Reading mutations in a minibinder for LYR motif-containing protein 2

The target is LYR motif-containing protein 2 from Polyphaga: MMSKSPKHVYSLKHFILKGEVKNLYRQFLKTARQVPDKNYRDELKKWIQTDFRNNANTTDEYAIKMLIQNGKKSLQQLKISLNLAK

The starting binder is: GNSAASNRARIFQVMINGLLAAMIPPTIAVRKARRNNPPALPGAVREFRRVARRGQRRLRRDAKRLGVPPAEIRRTLRRARRAIRRALRRALQ

Predicted structure:
């Protein structure tokens, strides 16, 4: 068993939130692949990657929760507009 | 509807949502500095404004590349700037 440094201890809730961010990212990329036009698909992928990179260093738990809520709404809106809601 | 125009509008909406979402962490940082660490407030406001400028430049650039009409880009940026100003005002209350 590897020994661990105790320098940064995040709550279980913080760990769960980071998992949700990773899952949301994957869902966005999966949805983007269903855009029919190659140029628009590539641009949407770039946009998604940049957004998640820009927010990756967010440590405030409340900010992470708000980002997740906003991301879920945006993903649902995208799915609806692509006729993928269901 | 035109399939290409419909796809462009959908992607543009995702870009708008992303711009506004990117303002969430710096907004919370301003609020926390105001409440808990006043000496840090000027720096937090500067960072808020930097993030807003970067996001608006990116939105304008990428929307132009996708062929979004210039008038629509201008309207959208005006609307986004109003929302961003409101967010800062509320964080400073």
């Amino acid at each position: 068993m590897m020994s661990k440094s105790p320098k940064h201890v995040y709550s279980l809730k913080h760990f769960i939130l980071k998992g949700e961010v990773k899952n949301l990212y994957r869902q966005f990329l999966k949805t983007a692949r269903q855009v029919p036009d190659k140029n628009y698909r590539d641009e949407l992928k770039k946009w998604i990657q940049t957004d998640f990179r820009n927010n990756a260093n967010t440590t405030d738990e409340y900010a992470i929760k708000m980002l997740i809520q906003n991301g879920k709404k945006s993903l649902q809106q995208l799915k609806i507009s692509l006729n993928l809601a269901k | 509807g035109n399939s290409a125009a419909s796809n462009r509008a959908r992607i543009f909406q995702v870009m708008i949502n992303g711009l506004l979402a990117a303002m969430i962490p710096p907004t919370i940082a301003v609020r926390k500095a105001r409440r808990n660490n006043p000496p840090a407030l000027p720096g937090a406001v500067r960072e808020f404004r930097r993030v807003a400028r970067r996001g608006q430049r990116r939105l304008r650039r990428d929307a132009k590349r996708l062929g979004v009409p210039p008038a629509e880009i201008r309207r959208t940026l005006r609307r986004a700037r109003r929302a961003i100003r409101r967010a800062l005002r509320r964080a400073l209350q």

Every structure here, like every gain, loss or neutral effect, is a computed estimate rather than a measurement.

What does p.Asn7Ile do in the binder's first helix? It brings a large predicted gain, and this variant becomes the current lead. Asn7 rests against target Tyr40, whereas isoleucine meets target Pro36, suggesting that this loop prefers a nonpolar partner.

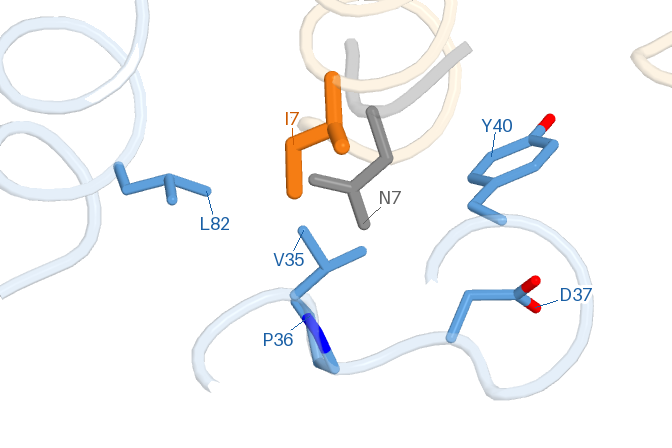
Binder p.Asn7Ile, old side chain gray and new orange, with target Val35, Pro36, Asp37, Tyr40 and Leu82 in blue. Only one of the repeated predictions is pictured each time, with dashes for its possible hydrogen bonds; the discussion ignores those that don't recur across predictions.

How does p.Pro25Leu fare, farther along that helix? The predicted loss is large. Proline sits against target Thr58, Ala63 and Leu67; with leucine, the binder cannot be placed reliably. The longer side chain may not fit.

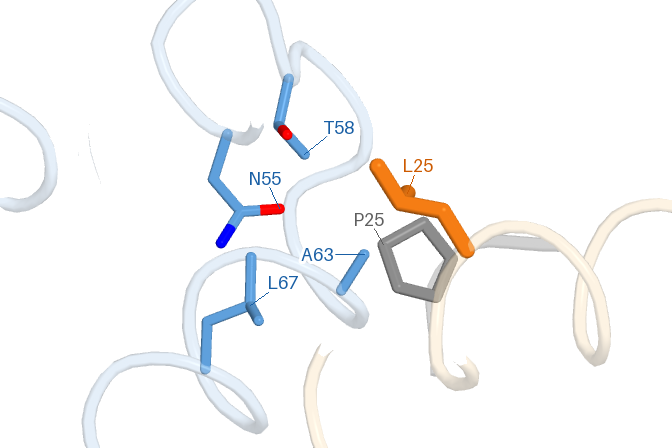
Binder p.Pro25Leu with target Asn55, Thr58, Ala63 and Leu67.

What about p.Ala4Leu/p.Leu66Glu, one mutation in each helix? A large predicted loss follows, leaving the binding arrangement uncertain. Ala4 only grazes target Tyr40, while Leu66 lies against target Tyr40 and Glu43. Glutamate could repel the latter, though neither mutation is tested alone.

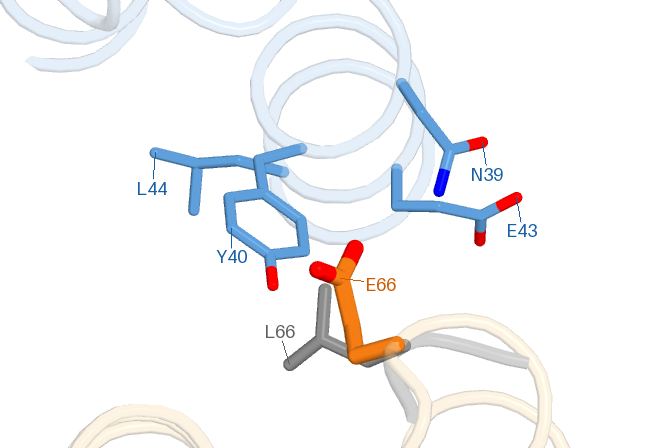
Binder p.Leu66Glu, overlaid on the earlier pose, with target Asn39, Tyr40, Glu43 and Leu44.

Where does p.Ser6Ile/p.Asp62Ser take the design? To a predicted gain, and both mutations join the current lead. Position 6 hardly engages the target either way. Ser62 keeps aspartate's contact with target Trp47 while removing a negative charge near target Glu43, plausibly easing repulsion.

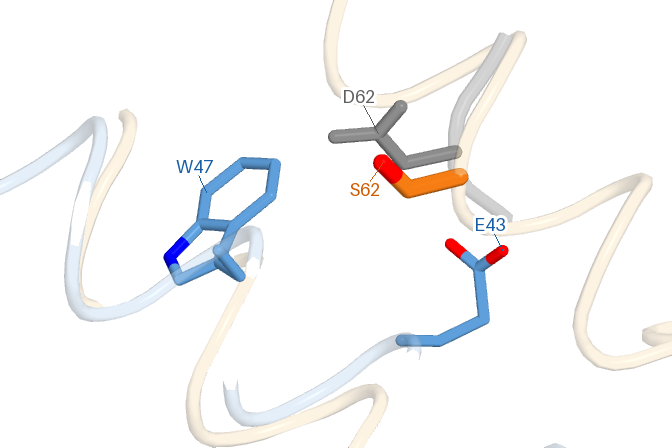
Binder p.Asp62Ser with target Glu43 and Trp47.

What happens with p.Leu59Ala/p.Leu66Gly in the second helix? The variant suffers a large predicted loss. Ala59 still reaches target Trp47, but Gly66 gives up most of leucine's contact with target Tyr40 and Glu43. Reduced packing or a more flexible helix could be responsible.

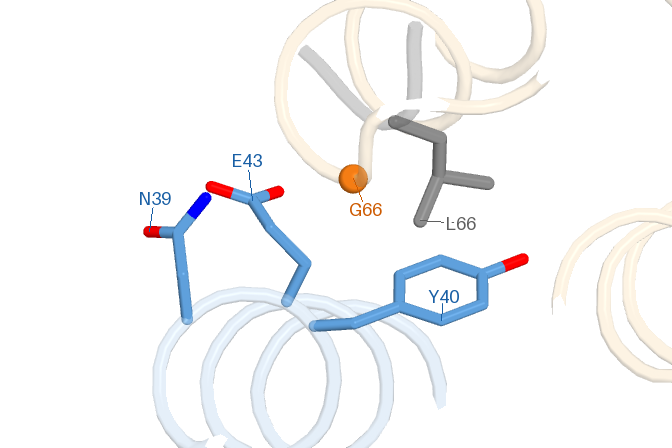
Binder p.Leu66Gly with target Asn39, Tyr40 and Glu43.

How does the first helix take p.Ser3Trp/p.Ile11Gln? With a large predicted loss and no dependable model of the complex. Ser3 hydrogen-bonds to the backbone of target Ala85, and Ile11 nestles among target Val35, Tyr40 and Leu44. Tryptophan may crowd the first site, or polar glutamine may suit the second poorly.

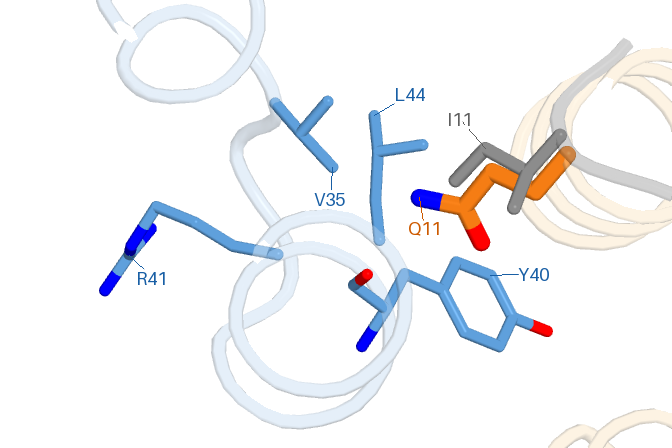
Binder p.Ile11Gln, overlaid on the earlier pose, with target Val35, Tyr40, Arg41 and Leu44.

What comes of p.Arg8Val/p.Gly18Asn? A large loss is predicted. Position 8 stays against target Tyr40, and Asn18 engages target Trp47 and Asp51, which glycine only skims, hydrogen-bonding to the latter. These added contacts do not explain the loss, though binder Arg10 and Arg65 lose links to target Gln77 and Asn39, respectively.

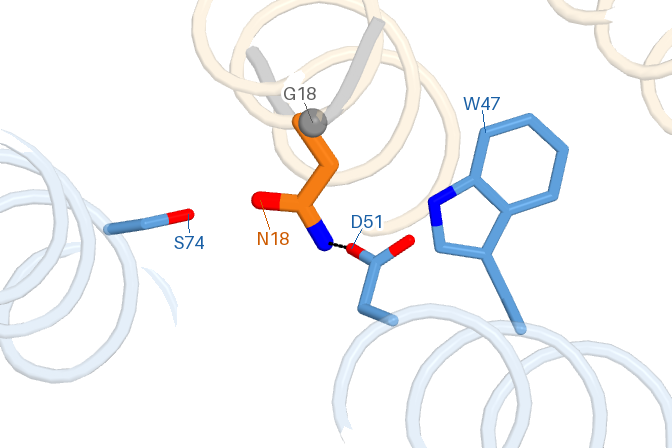
Binder p.Gly18Asn with target Trp47, Asp51 and Ser74.

Does p.Ile24Met alter the prediction? It stays about level. Isoleucine touches target Ala63 and Met66, while methionine keeps only the latter contact. Either nonpolar side chain seems adequate, and the current lead retains Ile24.

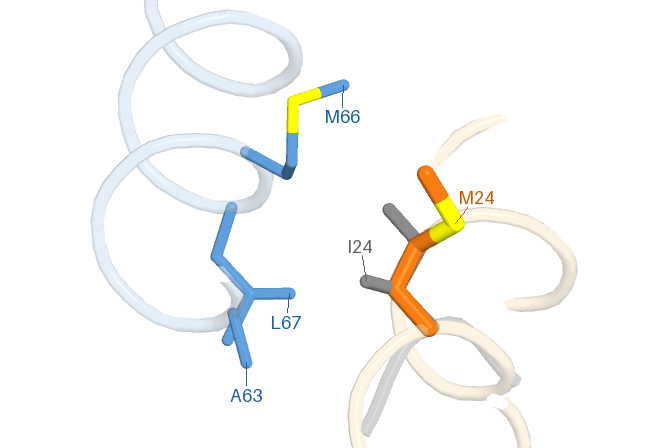
Binder p.Ile24Met with target Ala63, Met66 and Leu67.

What is the effect of p.Arg10Asn? It is predicted to be neutral and is not kept. Arginine lies along target Gln77, Leu78 and Ser81, hydrogen-bonding to the serine. Asparagine simply rests on that serine, while binder Val14 picks up target Leu78, so arginine's contacts appear replaceable.

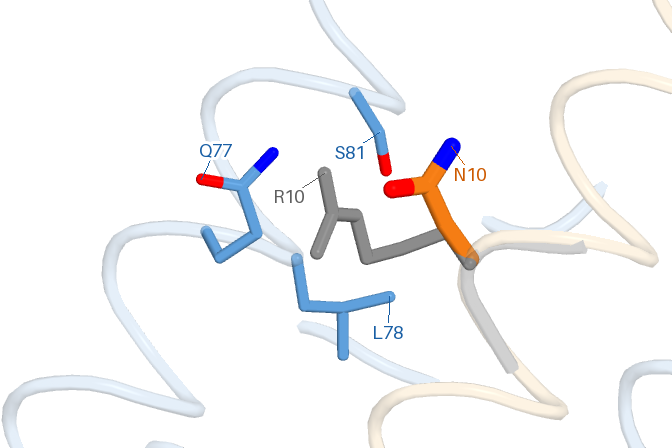
Binder p.Arg10Asn with target Gln77, Leu78 and Ser81.

And p.Arg8Met/p.Ile28Leu? The prediction is essentially unchanged, and neither mutation is adopted. Position 8 still meets target Tyr40, and position 28 still meets target Tyr62 and Ala63, presumably because the replacements offer similar nonpolar surfaces.

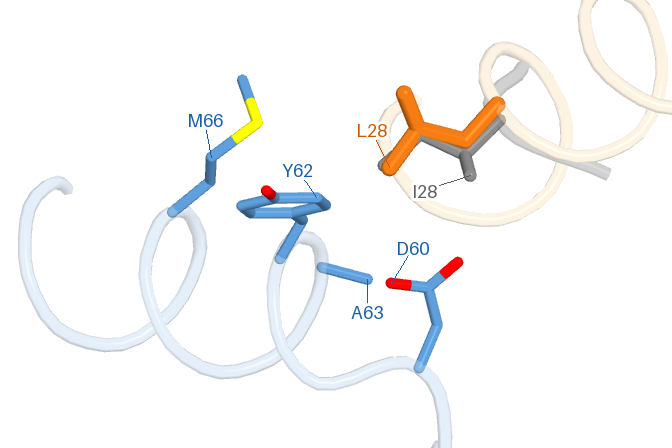
Binder p.Ile28Leu with target Asp60, Tyr62, Ala63 and Met66.

What if p.Arg8Ile/p.Arg65Gly replaces two arginines? The result is a predicted loss. Ile8 preserves the contact with target Tyr40, but Gly65 forfeits a salt bridge to target Glu43 and a backbone hydrogen bond to target Asn39. That may outweigh removing a positive charge near target Lys46, although Ile8 could also contribute.

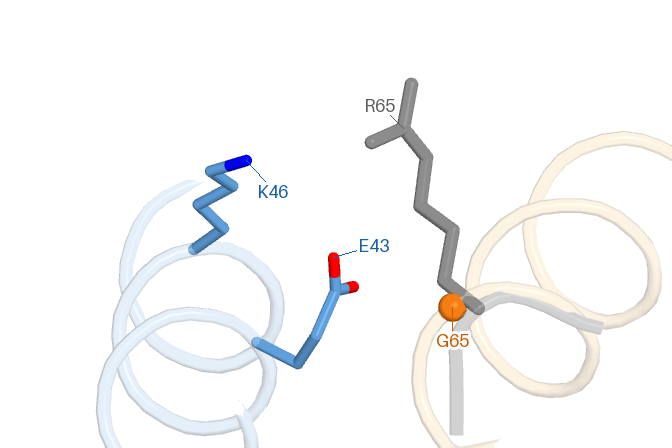
Binder p.Arg65Gly with target Glu43 and Lys46.

How does p.Arg10Ala compare with the current lead? It yields a predicted gain and takes over that role. Alanine surrenders most of arginine's contact with target Gln77, Leu78 and Ser81, but binder Val14 now meets target Leu44 and Leu78, and binder Ile6 reaches target Ala85. Smaller and more helix-friendly than asparagine, alanine may let its neighbors settle closer.

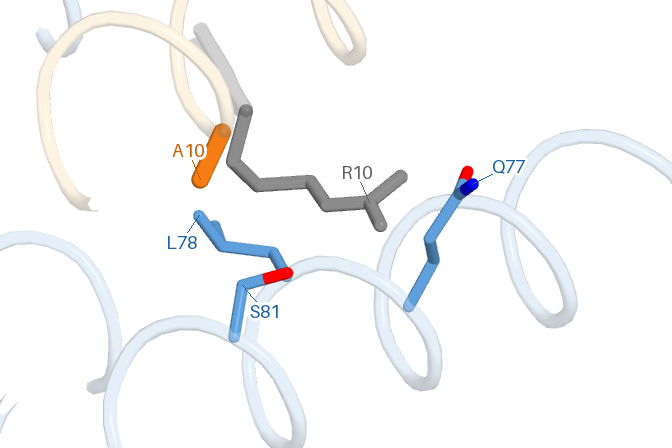
Binder p.Arg10Ala with target Gln77, Leu78 and Ser81.

What does an aromatic ring do in p.Met15Phe? No clear change is predicted, so Met15 stays. Both side chains lean on target Trp47, and the ring finds no additional partner.

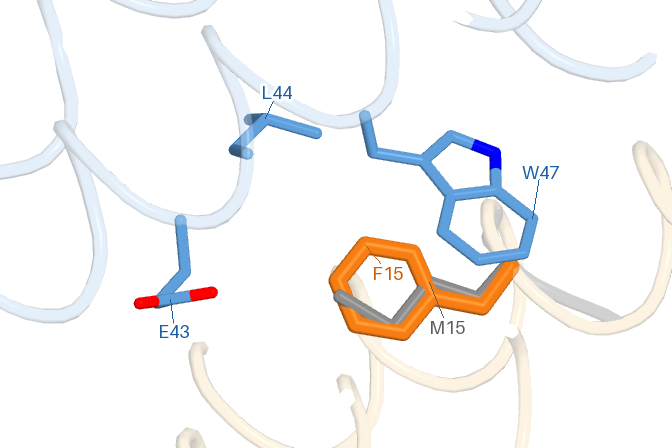
Binder p.Met15Phe with target Glu43, Leu44 and Trp47.

How does p.Met15Val/p.Pro25Ser turn out? It registers a predicted loss. Val15 still touches target Trp47, although binder Leu59 no longer does. Ser25 retains little of proline's fit against target Thr58, Ala63 and Leu67, so weaker packing at either site could be the cause.

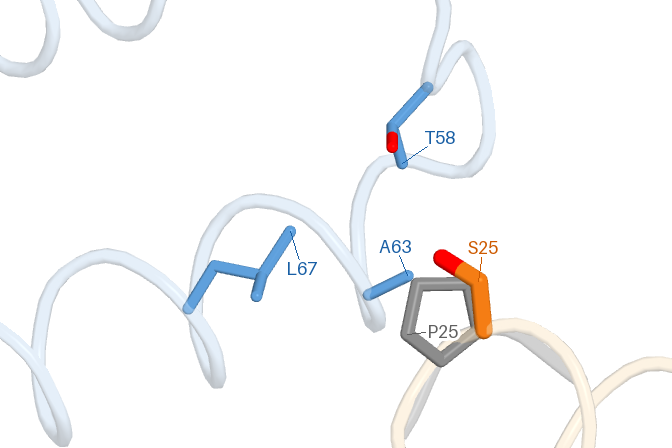
Binder p.Pro25Ser with target Thr58, Ala63 and Leu67.

What follows from the larger side chains of p.Ala21Leu/p.Ile24Trp? A loss is predicted. Leu21 presses against target Leu67 and Asn70, which alanine scarcely reaches, and Trp24 adds target Tyr62. Yet binder Ile7 loses target Val35 and binder Pro25 loses target Thr58, hinting that the bulk displaces the helix.

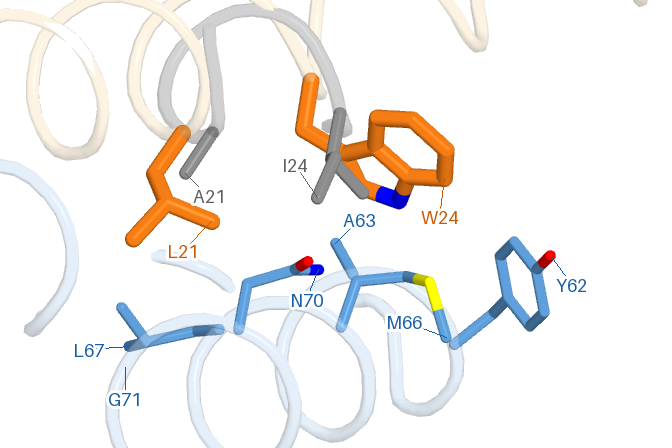
Binder p.Ala21Leu/p.Ile24Trp with target Tyr62, Ala63, Met66, Leu67, Asn70 and Gly71.

Where does p.Asn17Val/p.Pro25Gln land? It shows a predicted loss. Val17 touches target Asn70 and Ser74 but cannot form asparagine's hydrogen bonds to target Ser74 and Gln77. Gln25 only brushes the patch that proline covers, and binder Lys32 loses its salt bridge to target Asp60. Either mutation could account for the result.

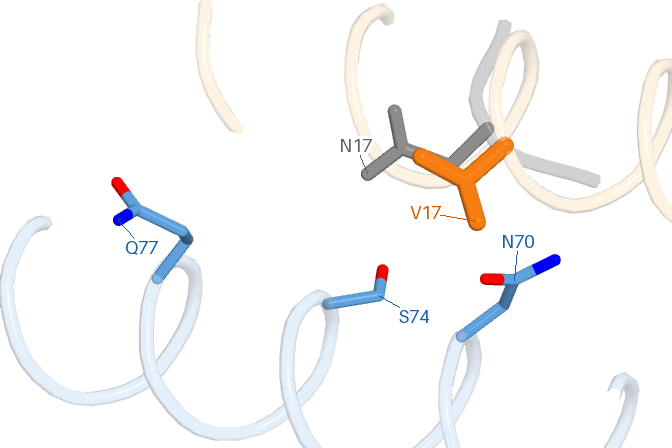
Binder p.Asn17Val with target Asn70, Ser74 and Gln77.

What do the smaller side chains of p.Ile28Ser/p.Leu66Ala bring? They bring a predicted loss. Ser28 trades packing against target Tyr62 and Ala63 for a hydrogen bond to target Asp60, while Ala66 nearly lets go of target Tyr40. The polar bond apparently cannot repay the missing nonpolar contact.

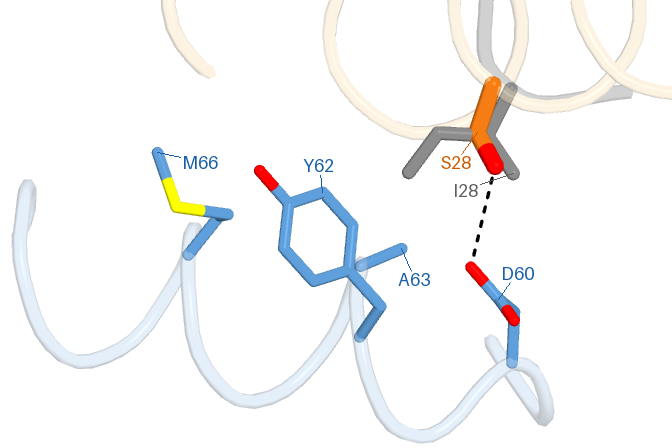
Binder p.Ile28Ser with target Asp60, Tyr62, Ala63 and Met66.

What happens when p.Ile6Ser restores the starting residue? The prediction holds roughly steady, and Ile6 remains. Serine loses most of the contact with target Ala85 at no evident cost, which suggests that p.Asp62Ser supplies the gain in the earlier pair.

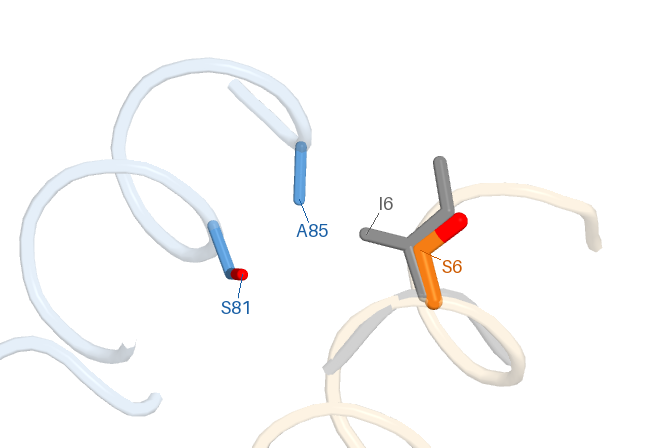
Binder p.Ile6Ser with target Ser81 and Ala85.

The best design overall carries p.Ser6Ile/p.Asn7Ile/p.Arg10Ala/p.Asp62Ser, with a confidently modeled interface and a large predicted gain over the start. Its sequence is: GNSAAIIRAAIFQVMINGLLAAMIPPTIAVRKARRNNPPALPGAVREFRRVARRGQRRLRRSAKRLGVPPAEIRRTLRRARRAIRRALRRALQ

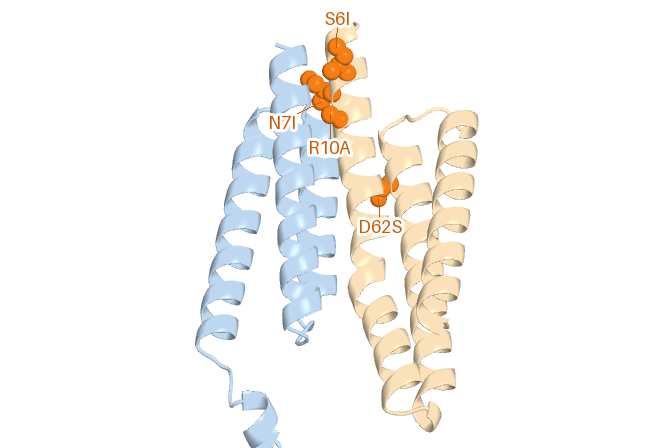
The whole final complex, with the target pale blue, the binder pale orange and side chains that differ from the start as orange spheres.

Against this target, the predictions favor a mostly nonpolar stripe along the binder's first helix. Ile7 covers target Val35, Pro36, Leu82 and Ala85, while Ile11 and Val14 share target Leu44, with a small alanine nearby at position 10. Methionine or phenylalanine serves at position 15 against target Trp47. Farther along, compact Pro25 and medium-sized hydrophobic residues at 24 and 28 suit the surface around target Ala63. On the second helix, the favored arrangement puts Leu59 and an uncharged Ser62 against target Trp47, and Leu66 against target Tyr40.

The favored designs also keep binder Asn17 hydrogen-bonded to target Ser74 and Gln77, and binder Lys32, Arg58 and Arg65 paired with target Asp60, Asp51 and Glu43, respectively, though no variant isolates these links. The predictions argue against leucine at binder position 25 and, less directly because the mutations come in pairs, against acidic residues near target Glu43, a polar residue at 11, a shortened side chain at 66, and extra bulk at 18 or at 21 and 24 together.